The target is the sulfur carrier protein ThiS from Campylobacterota: MISVNGEIKEFKGEHISIKELLEEMSYSKGIAVALNETFVLKTKYKETIIKDGDRLDILSPVQGG

The starting binder is an antibody Fv, with VH and VL each numbered sequentially: VH: QVQLVQSGAEVKKPGASVKVSCKASGYGSTGGPLNWVRQATGQGLEWMGWISLLLGLTGYAQKFQGRVTMTRNTSISTAYMELSSLRSEDTAVYYCARRRFEGDGASFDYWGQGTTVTVSS VL: QSVLTQPPSVSAAPGQKVTISCSGSSSNIGQQGVSWYQQLPGTAPKLLIYDTSNRPSGIPDRFSGSKSGTSATLGITGLQTGDEADYYCGTQDSSLGRTYVFGGGTKLTVL

Backbone model:
């Protein structure tokens, strides 16, 4: 289980990178991502693996305002 | 290797609903969301929306809000697009396509074969 | 009434070159990568160019893409009769979150 913008998301226990999660959620350029209250550089999205219990905050012009 | 196989052609009357399926194989659980795109005869491509097979999240084009529902069955790696209150303008080929994000852009790198939906009285 | 505007048709002889334009806005082409799709008659679209200028494996280098400001361009050199198809640009539009938009399409005729 992980938290995304305060909502609990279930995925099948697979290892997923921030990049893969953003693709699954159809996010694009113009966002900022924090993992457990620490901002993650775009160049690190592919190598940053999300773990059970992690909290992800995605900030965009439509959602993060 | 990625394959998207869609359900067969449909003939419907105005006011009915249609549900098209798209089975993904070679894709993996993190292969990206499936998108639905339609094309009426002699017309361009029209994006309808997306669904995440992994998360079940959806986003619909504003034109189809209230008429389209996208669902999935993860156990068989299948997405569904249901369009209600059909009218003759909905006659089109309906495609599913895999969405990938590379660099600064999203693209559809694999497409299903298309499903023809004919709405006639 | 496409968000992205393309010329309806272009034509050229075999061996020649052609460009296809795609005009958008700051909320799409101006800040997002552009994709191009080829649709041969009776077939599903095929990805030709992604992220503005990249070719997927198997796409020959006579296909090229670029953008400037809010406009994108697909270039095709050494035209072949098999290039006769409809061509679409596509990109995300950030004004409505996680949406996608296509151009109206351009019919290429090779004479």
């Amino acid at each position: 289980m992980i938290s995304v913008n305060g909502e609990i998301k279930e995925f099948k226990g697979e290892h997923i990178s921030i990049k893969e999660l953003l693709e699954e959620m159809s996010y694009s350029k113009g966002i900022a991502v924090a993992l457990n209250e620490t901002f993650v550089l775009k160049t690190k999205y592919k190598e940053t693996i999300i773990k059970d219990g992690d909290r992800l905050d995605i900030l965009s012009p439509v959602q993060g305002g | 290797q990625v394959q998207l196989v869609q359900s067969g052609a449909e003939v419907k009357k105005p006011g009915a609903s249609v549900k098209v399926s798209c089975k993904a194989s070679g894709y993996g659980s993190t292969g990206g969301p499936l998108n639905w795109v339609r094309q009426a005869t002699g017309q361009g491509l029209e994006w309808m929306g997306w669904i995440s097979l992994l998360l079940g999240l959806t986003g619909y084009a504003q034109k189809f809000q209230g008429r389209v529902t996208m669902t999935r069955n993860t156990s068989i790696s299948t997405a569904y697009m249901e369009l209600s209150s059909l009218r003759s303008e909905d006659t089109a080929v309906y495609y599913c396509a895999r969405r990938r994000f590379e660099g600064d852009g999203a693209s559809f790198d694999y497409w299903g074969q298309g499903t023809t939906v004919t709405v006639s009285s | 009434q496409s968000v992205l505007t393309q010329p309806p048709s272009v034509s050229a002889a075999p061996g020649q070159k052609v460009t296809i334009s795609c005009s958008g806005s700051s909320s799409n082409i101006g800040q997002q990568g552009v994709s191009w799709y080829q649709q041969l008659p009776g077939t599903a679209p095929k990805l030709l160019i992604y992220d503005t200028s990249n070719r997927p494996s198997g796409i020959p280098d006579r296909f090229s893409g670029s953008k400037s400001g809010t406009s994108a361009t697909l270039g095709i050199t050494g035209l072949q009769t098999g290039d006769e198809a409809d061509y679409y640009c596509g990109t995300q539009d950030s004004s409505l979150g996680r949406t996608y938009v296509f151009g109206g399409g351009t019919k290429l005729t090779v004479l």

The site on ThiS centers on a helical stretch containing Glu20, Leu21, Glu23, Glu24 and Met25, followed by a loop from Ser26 to Lys29. It also takes in the strand residues Glu7 and Lys9 and the loop residues Phe11, Glu14, His15 and Ile16. Binder residues carry a VH or VL label throughout, and unlabeled residues belong to the target. All structures and binding outcomes here come from prediction, and none has been measured.

Trial 1 changes VH leucine 54 to phenylalanine and is predicted to diminish binding relative to the starting design. Neither version can be placed reliably on the target, so contacts cannot explain why the larger, aromatic side chain fares worse in CDR-H2.

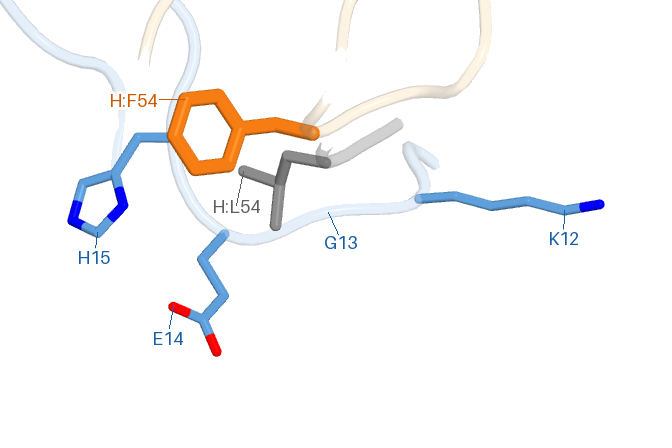
VH leucine 54 to phenylalanine, with the old side chain in gray, the new one in orange, and target Lys12, Gly13, Glu14 and His15 in blue. In every panel, a dashed line is a polar contact in that particular model; some don't hold up in repeat predictions, and the text doesn't count them.

Trial 2 pairs VH arginine 99 to asparagine with VL leucine 96 to valine, and predicted binding stays about the same. The mutations remove a positive charge from CDR-H3 and shorten a hydrophobic side chain in CDR-L3. The binding geometry remains uncertain, and neither is kept.

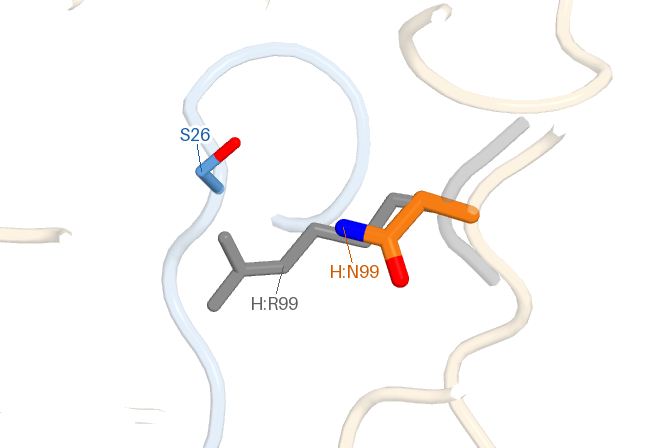
VH arginine 99 to asparagine, shown with target Ser26.

In trial 3, VH tryptophan 50 to asparagine is predicted to destabilize the complex. A broad aromatic surface gives way to a small polar amide, but without a dependable model of either complex, the loss cannot be traced to a contact. The starting design remains the best design so far.

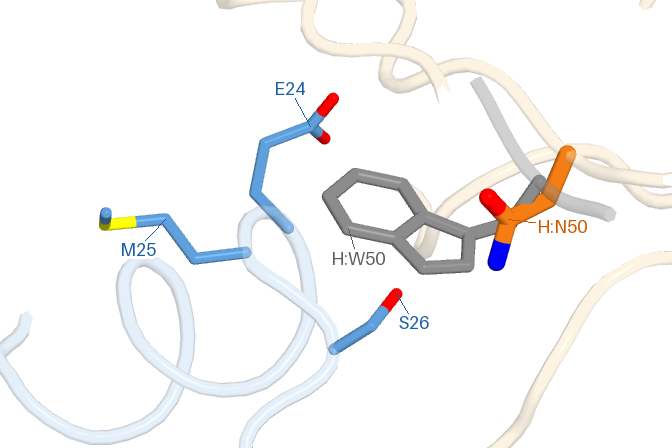
VH tryptophan 50 to asparagine, shown with target Glu24, Met25 and Ser26.

Trial 4 combines VH arginine 99 to methionine with VL leucine 96 to tryptophan, a pair predicted to boost binding. The Fv now takes up a credible position on ThiS. VL Trp96 lies against Tyr27, Ser60, Pro61 and Val62, and its backbone hydrogen bonds to the backbone of Ser28, while VH Met99 only grazes Ser26. The large indole ring plausibly offers packing that leucine and valine cannot, although replacing the charged arginine with methionine may also matter. Both mutations are carried forward.

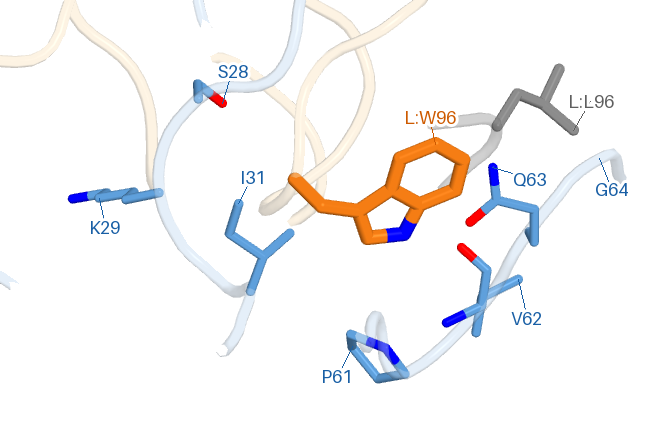
VL leucine 96 to tryptophan, shown with target residues including Ser28, Lys29, Pro61 and Val62.

Trial 5, VL arginine 98 to asparagine, is predicted to diminish binding compared with this new best design so far. The arginine hydrogen bonds to the backbones of Met25 and Ser26 and rests against Tyr27. Asparagine keeps the Met25 bond and touches Ser26, but gives up the Ser26 bond and the Tyr27 contact. Nearby, VL Ser95 and VL Trp96 lose their backbone bonds to Ser28. A new bond from VL Gln92 to Ser26 apparently does not make up for the shorter side chain.

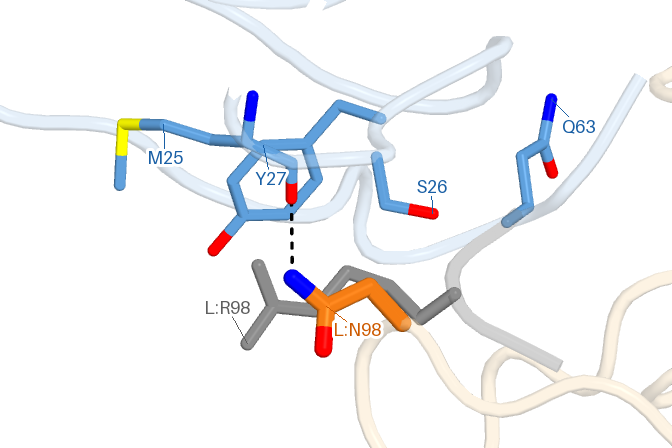
VL arginine 98 to asparagine, shown with target Met25, Ser26, Tyr27 and Gln63.

Trial 6 takes VH phenylalanine 101 to tryptophan, which is predicted to destabilize the complex. The phenylalanine in CDR-H3 sits against Glu23 and Ser26, whereas the tryptophan variant has no well-defined placement. One reasonable inference is that the larger ring does not fit this space.

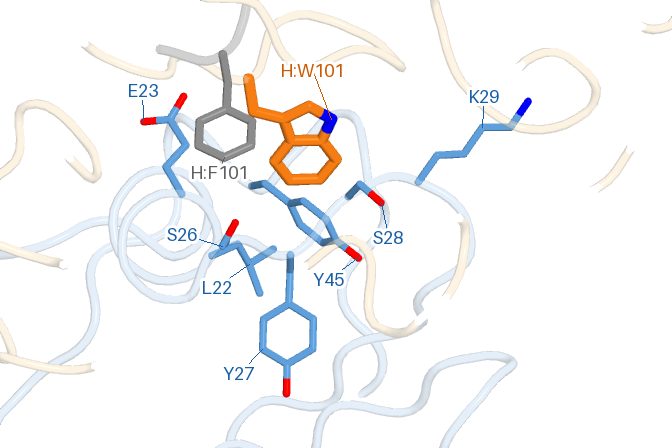
VH phenylalanine 101 to tryptophan, shown with target residues including Glu23, Ser26 and Tyr27.

Changing VH glycine 32 to tyrosine in trial 7 is predicted to diminish binding. This CDR-H1 glycine hydrogen bonds to Glu24 through its backbone, and with tyrosine the docking becomes uncertain. Glycine permits close approach and unusual backbone angles, either of which a bulky ring could disturb.

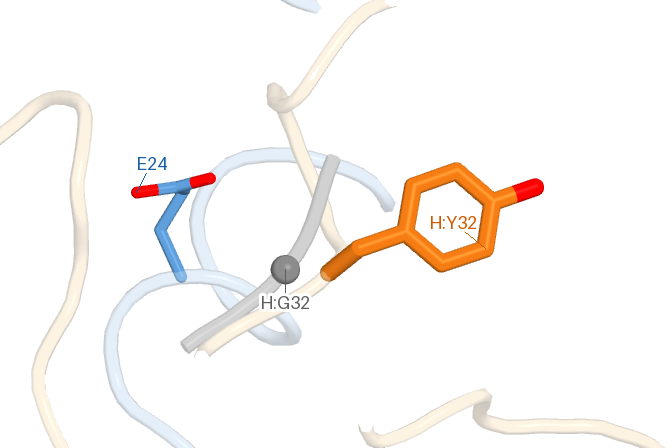
VH glycine 32 to tyrosine, shown with target Glu24.

Trial 8 changes VH leucine 57 to tyrosine and is predicted to stabilize the complex. Both side chains contact Lys9 and Met25 from CDR-H2. Elsewhere, VH Ser29 gains a hydrogen bond to Glu14 and VL Arg98 settles against Ser26, while VL Ser95 and VL Trp96 lose their backbone bonds to Ser28 and VL Trp96 leaves Ser60. This mixed exchange does not clearly explain the gain. The tyrosine joins the best design so far.

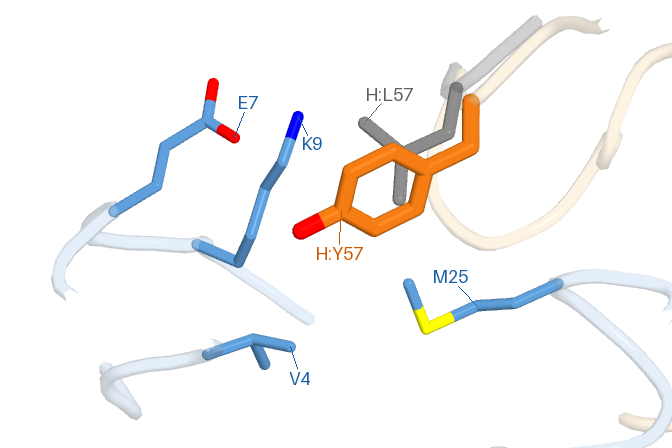
VH leucine 57 to tyrosine, shown with target Val4, Glu7, Lys9 and Met25.

Trial 9 introduces VH serine 52 to arginine together with VL arginine 98 to leucine, and is predicted to diminish binding sharply. Beforehand, VH Ser52 nestles against Glu24 and hydrogen bonds to it, while VL Arg98 bonds to the Met25 backbone and lies along Ser26 and Tyr27. Afterward, the Fv cannot be positioned with confidence. Arginine may be too large for the serine's place despite the attractive charge of Glu24, and a leucine side chain cannot hydrogen bond. Either mutation, or both, could be responsible.

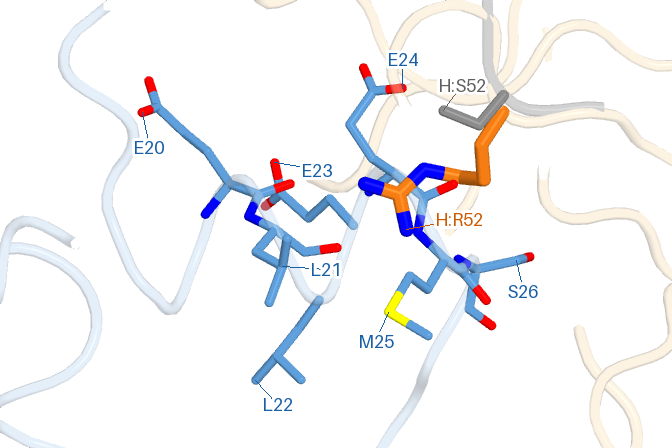
VH serine 52 to arginine, shown with target Glu20 through Ser26.

In trial 10, VH tyrosine 57 to phenylalanine and VL arginine 98 to glutamine leave predicted stability essentially unchanged. VH Phe57 retains Lys9 and Met25 and adds Val4 and Glu7. VL Gln98 preserves the arginine's contacts with Met25, Ser26 and Tyr27, suggesting that reach and hydrogen bonding matter more here than charge. VL Gln92 gains contact with Ser28, but the bonds from VH Thr30 to Glu20 and VL Gln32 to Ser28 disappear. Neither mutation is kept.

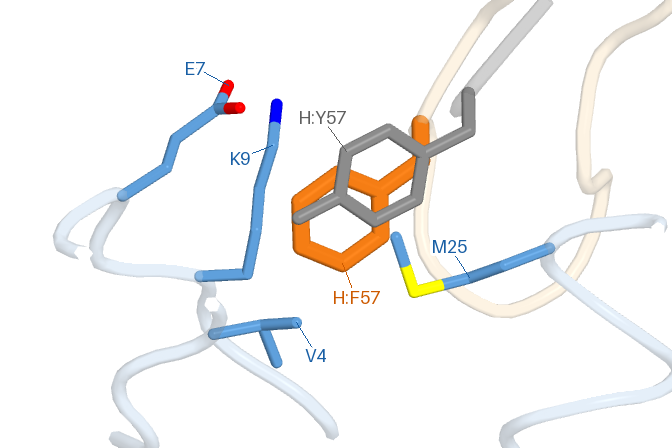
VH tyrosine 57 to phenylalanine, shown with target Val4, Glu7, Lys9 and Met25.

Trial 11, VH phenylalanine 101 to histidine, is predicted to destabilize the complex. Histidine still meets Glu23 and adds a hydrogen bond to the Tyr27 backbone, but its ring no longer covers Ser26, and VL Gln32 loses its bond to Ser28. A polar group must shed water to enter an interface, so a new hydrogen bond may not repay lost packing.

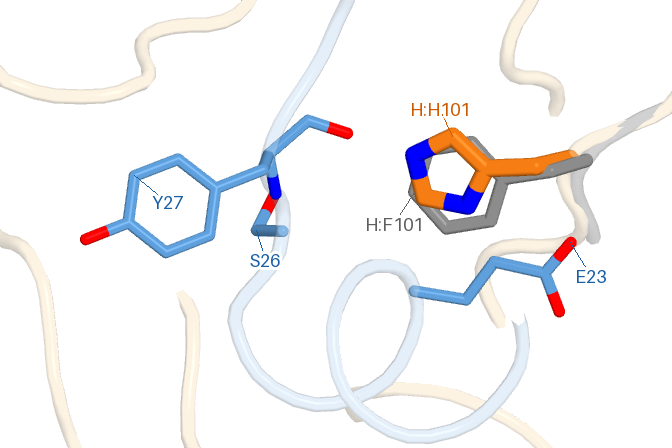
VH phenylalanine 101 to histidine, shown with target Glu23, Ser26 and Tyr27.

Trial 12 couples VH glycine 32 to serine with VH phenylalanine 101 to histidine, and together they are predicted to diminish binding. VH Ser32 merely brushes Glu24, without the glycine's backbone bond, and VH His101 contacts only Glu23. Hydrogen bonds from VH Ser29 to Glu14, VH Thr30 to Glu20 and VL Gln32 to Ser28 are also lost. Since histidine is unfavorable alone, the serine's share is unclear.

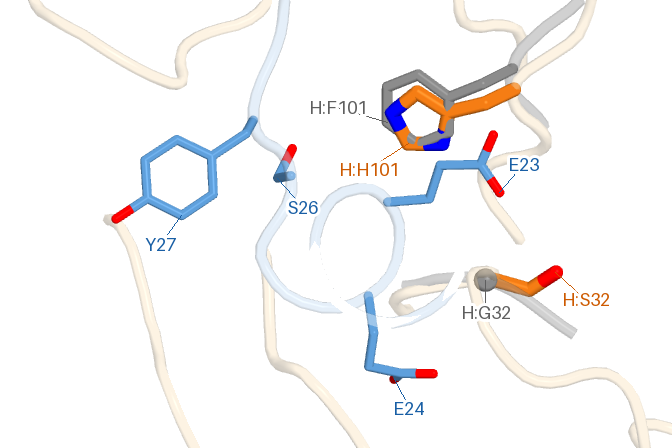
VH phenylalanine 101 to histidine and VH glycine 32 to serine, shown with target Glu23, Glu24, Ser26 and Tyr27.

Trial 13 changes VH glycine 31 to asparagine and VH tryptophan 50 to asparagine, with little effect on predicted binding. VH position 31 stays at the fringe of Glu24. VH Asn50 trades the tryptophan's packing against Met25 and Ser26 for a hydrogen bond to Ser26, and VH Leu55 shifts from Leu21 to Glu24. The same tryptophan mutation is unfavorable in trial 3, so its cost seems to depend on the surrounding sequence. The best design so far stands.

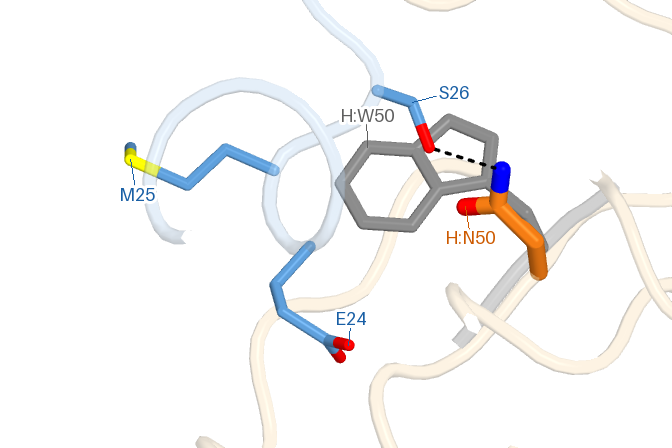
VH tryptophan 50 to asparagine, shown with target Glu24, Met25 and Ser26.

Trial 14 combines VH glycine 31 to arginine with VH tyrosine 57 to aspartate, and is predicted to boost binding greatly. Where glycine hardly reaches Glu24, VH Arg31 forms salt bridges with Glu14 and Glu20. VH Asp57 exchanges the tyrosine's packing for a salt bridge with Lys9, though it sits near the like charge of Glu7. VH Leu55 gains contact with Glu24 and Met25, while VH Ser29 releases Glu14 and VH Thr30 releases Ile16 and Glu20. Matching the target's charges probably outweighs these losses, but neither mutation is tested alone. Both are carried forward.

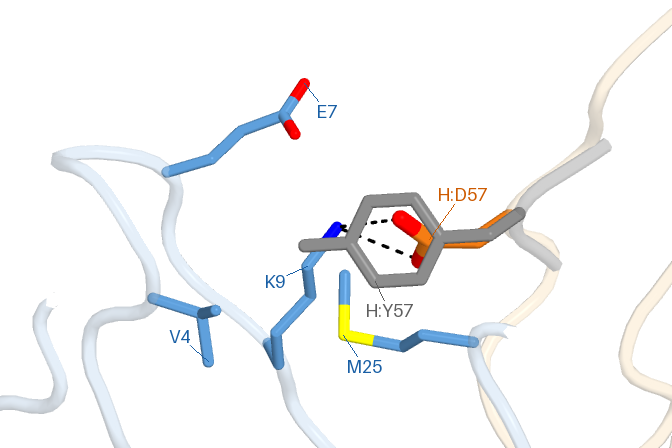
VH tyrosine 57 to aspartate, shown with target Val4, Glu7, Lys9 and Met25.

In trial 15, VH glycine 32 to lysine is predicted to destabilize the complex. The backbone bond to Glu24 survives, but the lysine forms no salt bridge despite the acidic surroundings. VH Pro33 gains contact with Glu23, while VH Leu54 loses Glu14 and Ile16 and VH Leu55 loses Glu24. A side chain here appears to disturb the seating of neighboring CDR-H2.

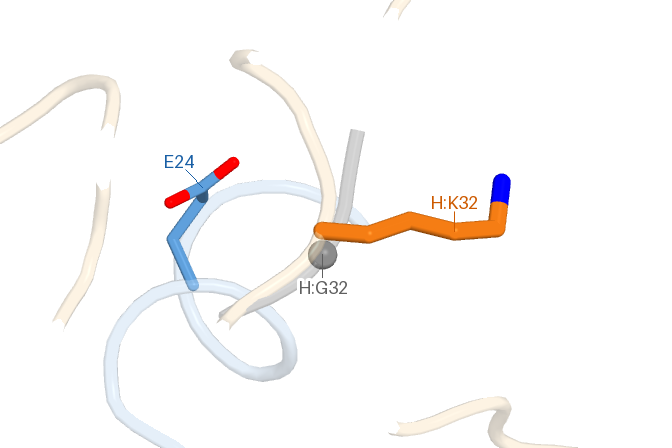
VH glycine 32 to lysine, shown with target Glu24.

The best design overall comes from trial 14 and differs from the start by VH Arg31, VH Asp57, VH Met99 and VL Trp96: VH: QVQLVQSGAEVKKPGASVKVSCKASGYGSTRGPLNWVRQATGQGLEWMGWISLLLGDTGYAQKFQGRVTMTRNTSISTAYMELSSLRSEDTAVYYCARMRFEGDGASFDYWGQGTTVTVSS VL: QSVLTQPPSVSAAPGQKVTISCSGSSSNIGQQGVSWYQQLPGTAPKLLIYDTSNRPSGIPDRFSGSKSGTSATLGITGLQTGDEADYYCGTQDSSWGRTYVFGGGTKLTVL

It is predicted to bind far better than the starting design, and its modelled interface is moderately confident.

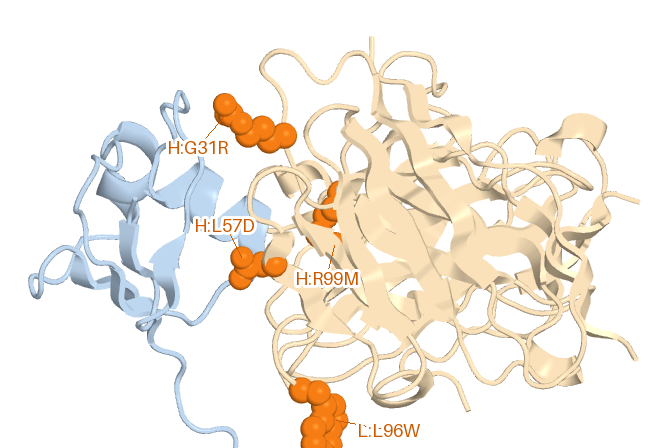
The whole final complex, with the target in pale blue, the binder in pale orange, and side chains that differ from the start as orange spheres.

Against this face of ThiS, the predictions favor complementary charges around a closely packed center. They prefer a long positive side chain at VH 31, facing Glu14 and Glu20, together with a negative one at VH 57, facing Lys9. VH Asp104 adds a salt bridge with Lys29, although it is never varied. VH Leu54 and VH Leu55 cover the hydrophobic patch of Phe11, Ile16, Leu21 and Met25, while VH Pro33 and VH Trp50 meet Ser26. Beside Glu24, the favored residues are small: glycine at VH 32 and a hydrogen-bonding serine at VH 52. At VH 101, phenylalanine is preferred to both tryptophan and histidine.

In CDR-L3, VL Gln92 bonds to the Ser26 backbone, and VL 98 is best served by a long hydrogen bond donor, arginine or perhaps glutamine, that reaches both Met25 and Tyr27. VL Trp96 and VH Met99 are favored as a pair, though neither is among the main contacts of the final model. The predictions argue against bulky side chains at VH 32, asparagine at VL 98, and arginine at VH 52 combined with leucine at VL 98. Even on this acidic surface, added positive charge appears to help only where it can reach a partner without disturbing the packing around it.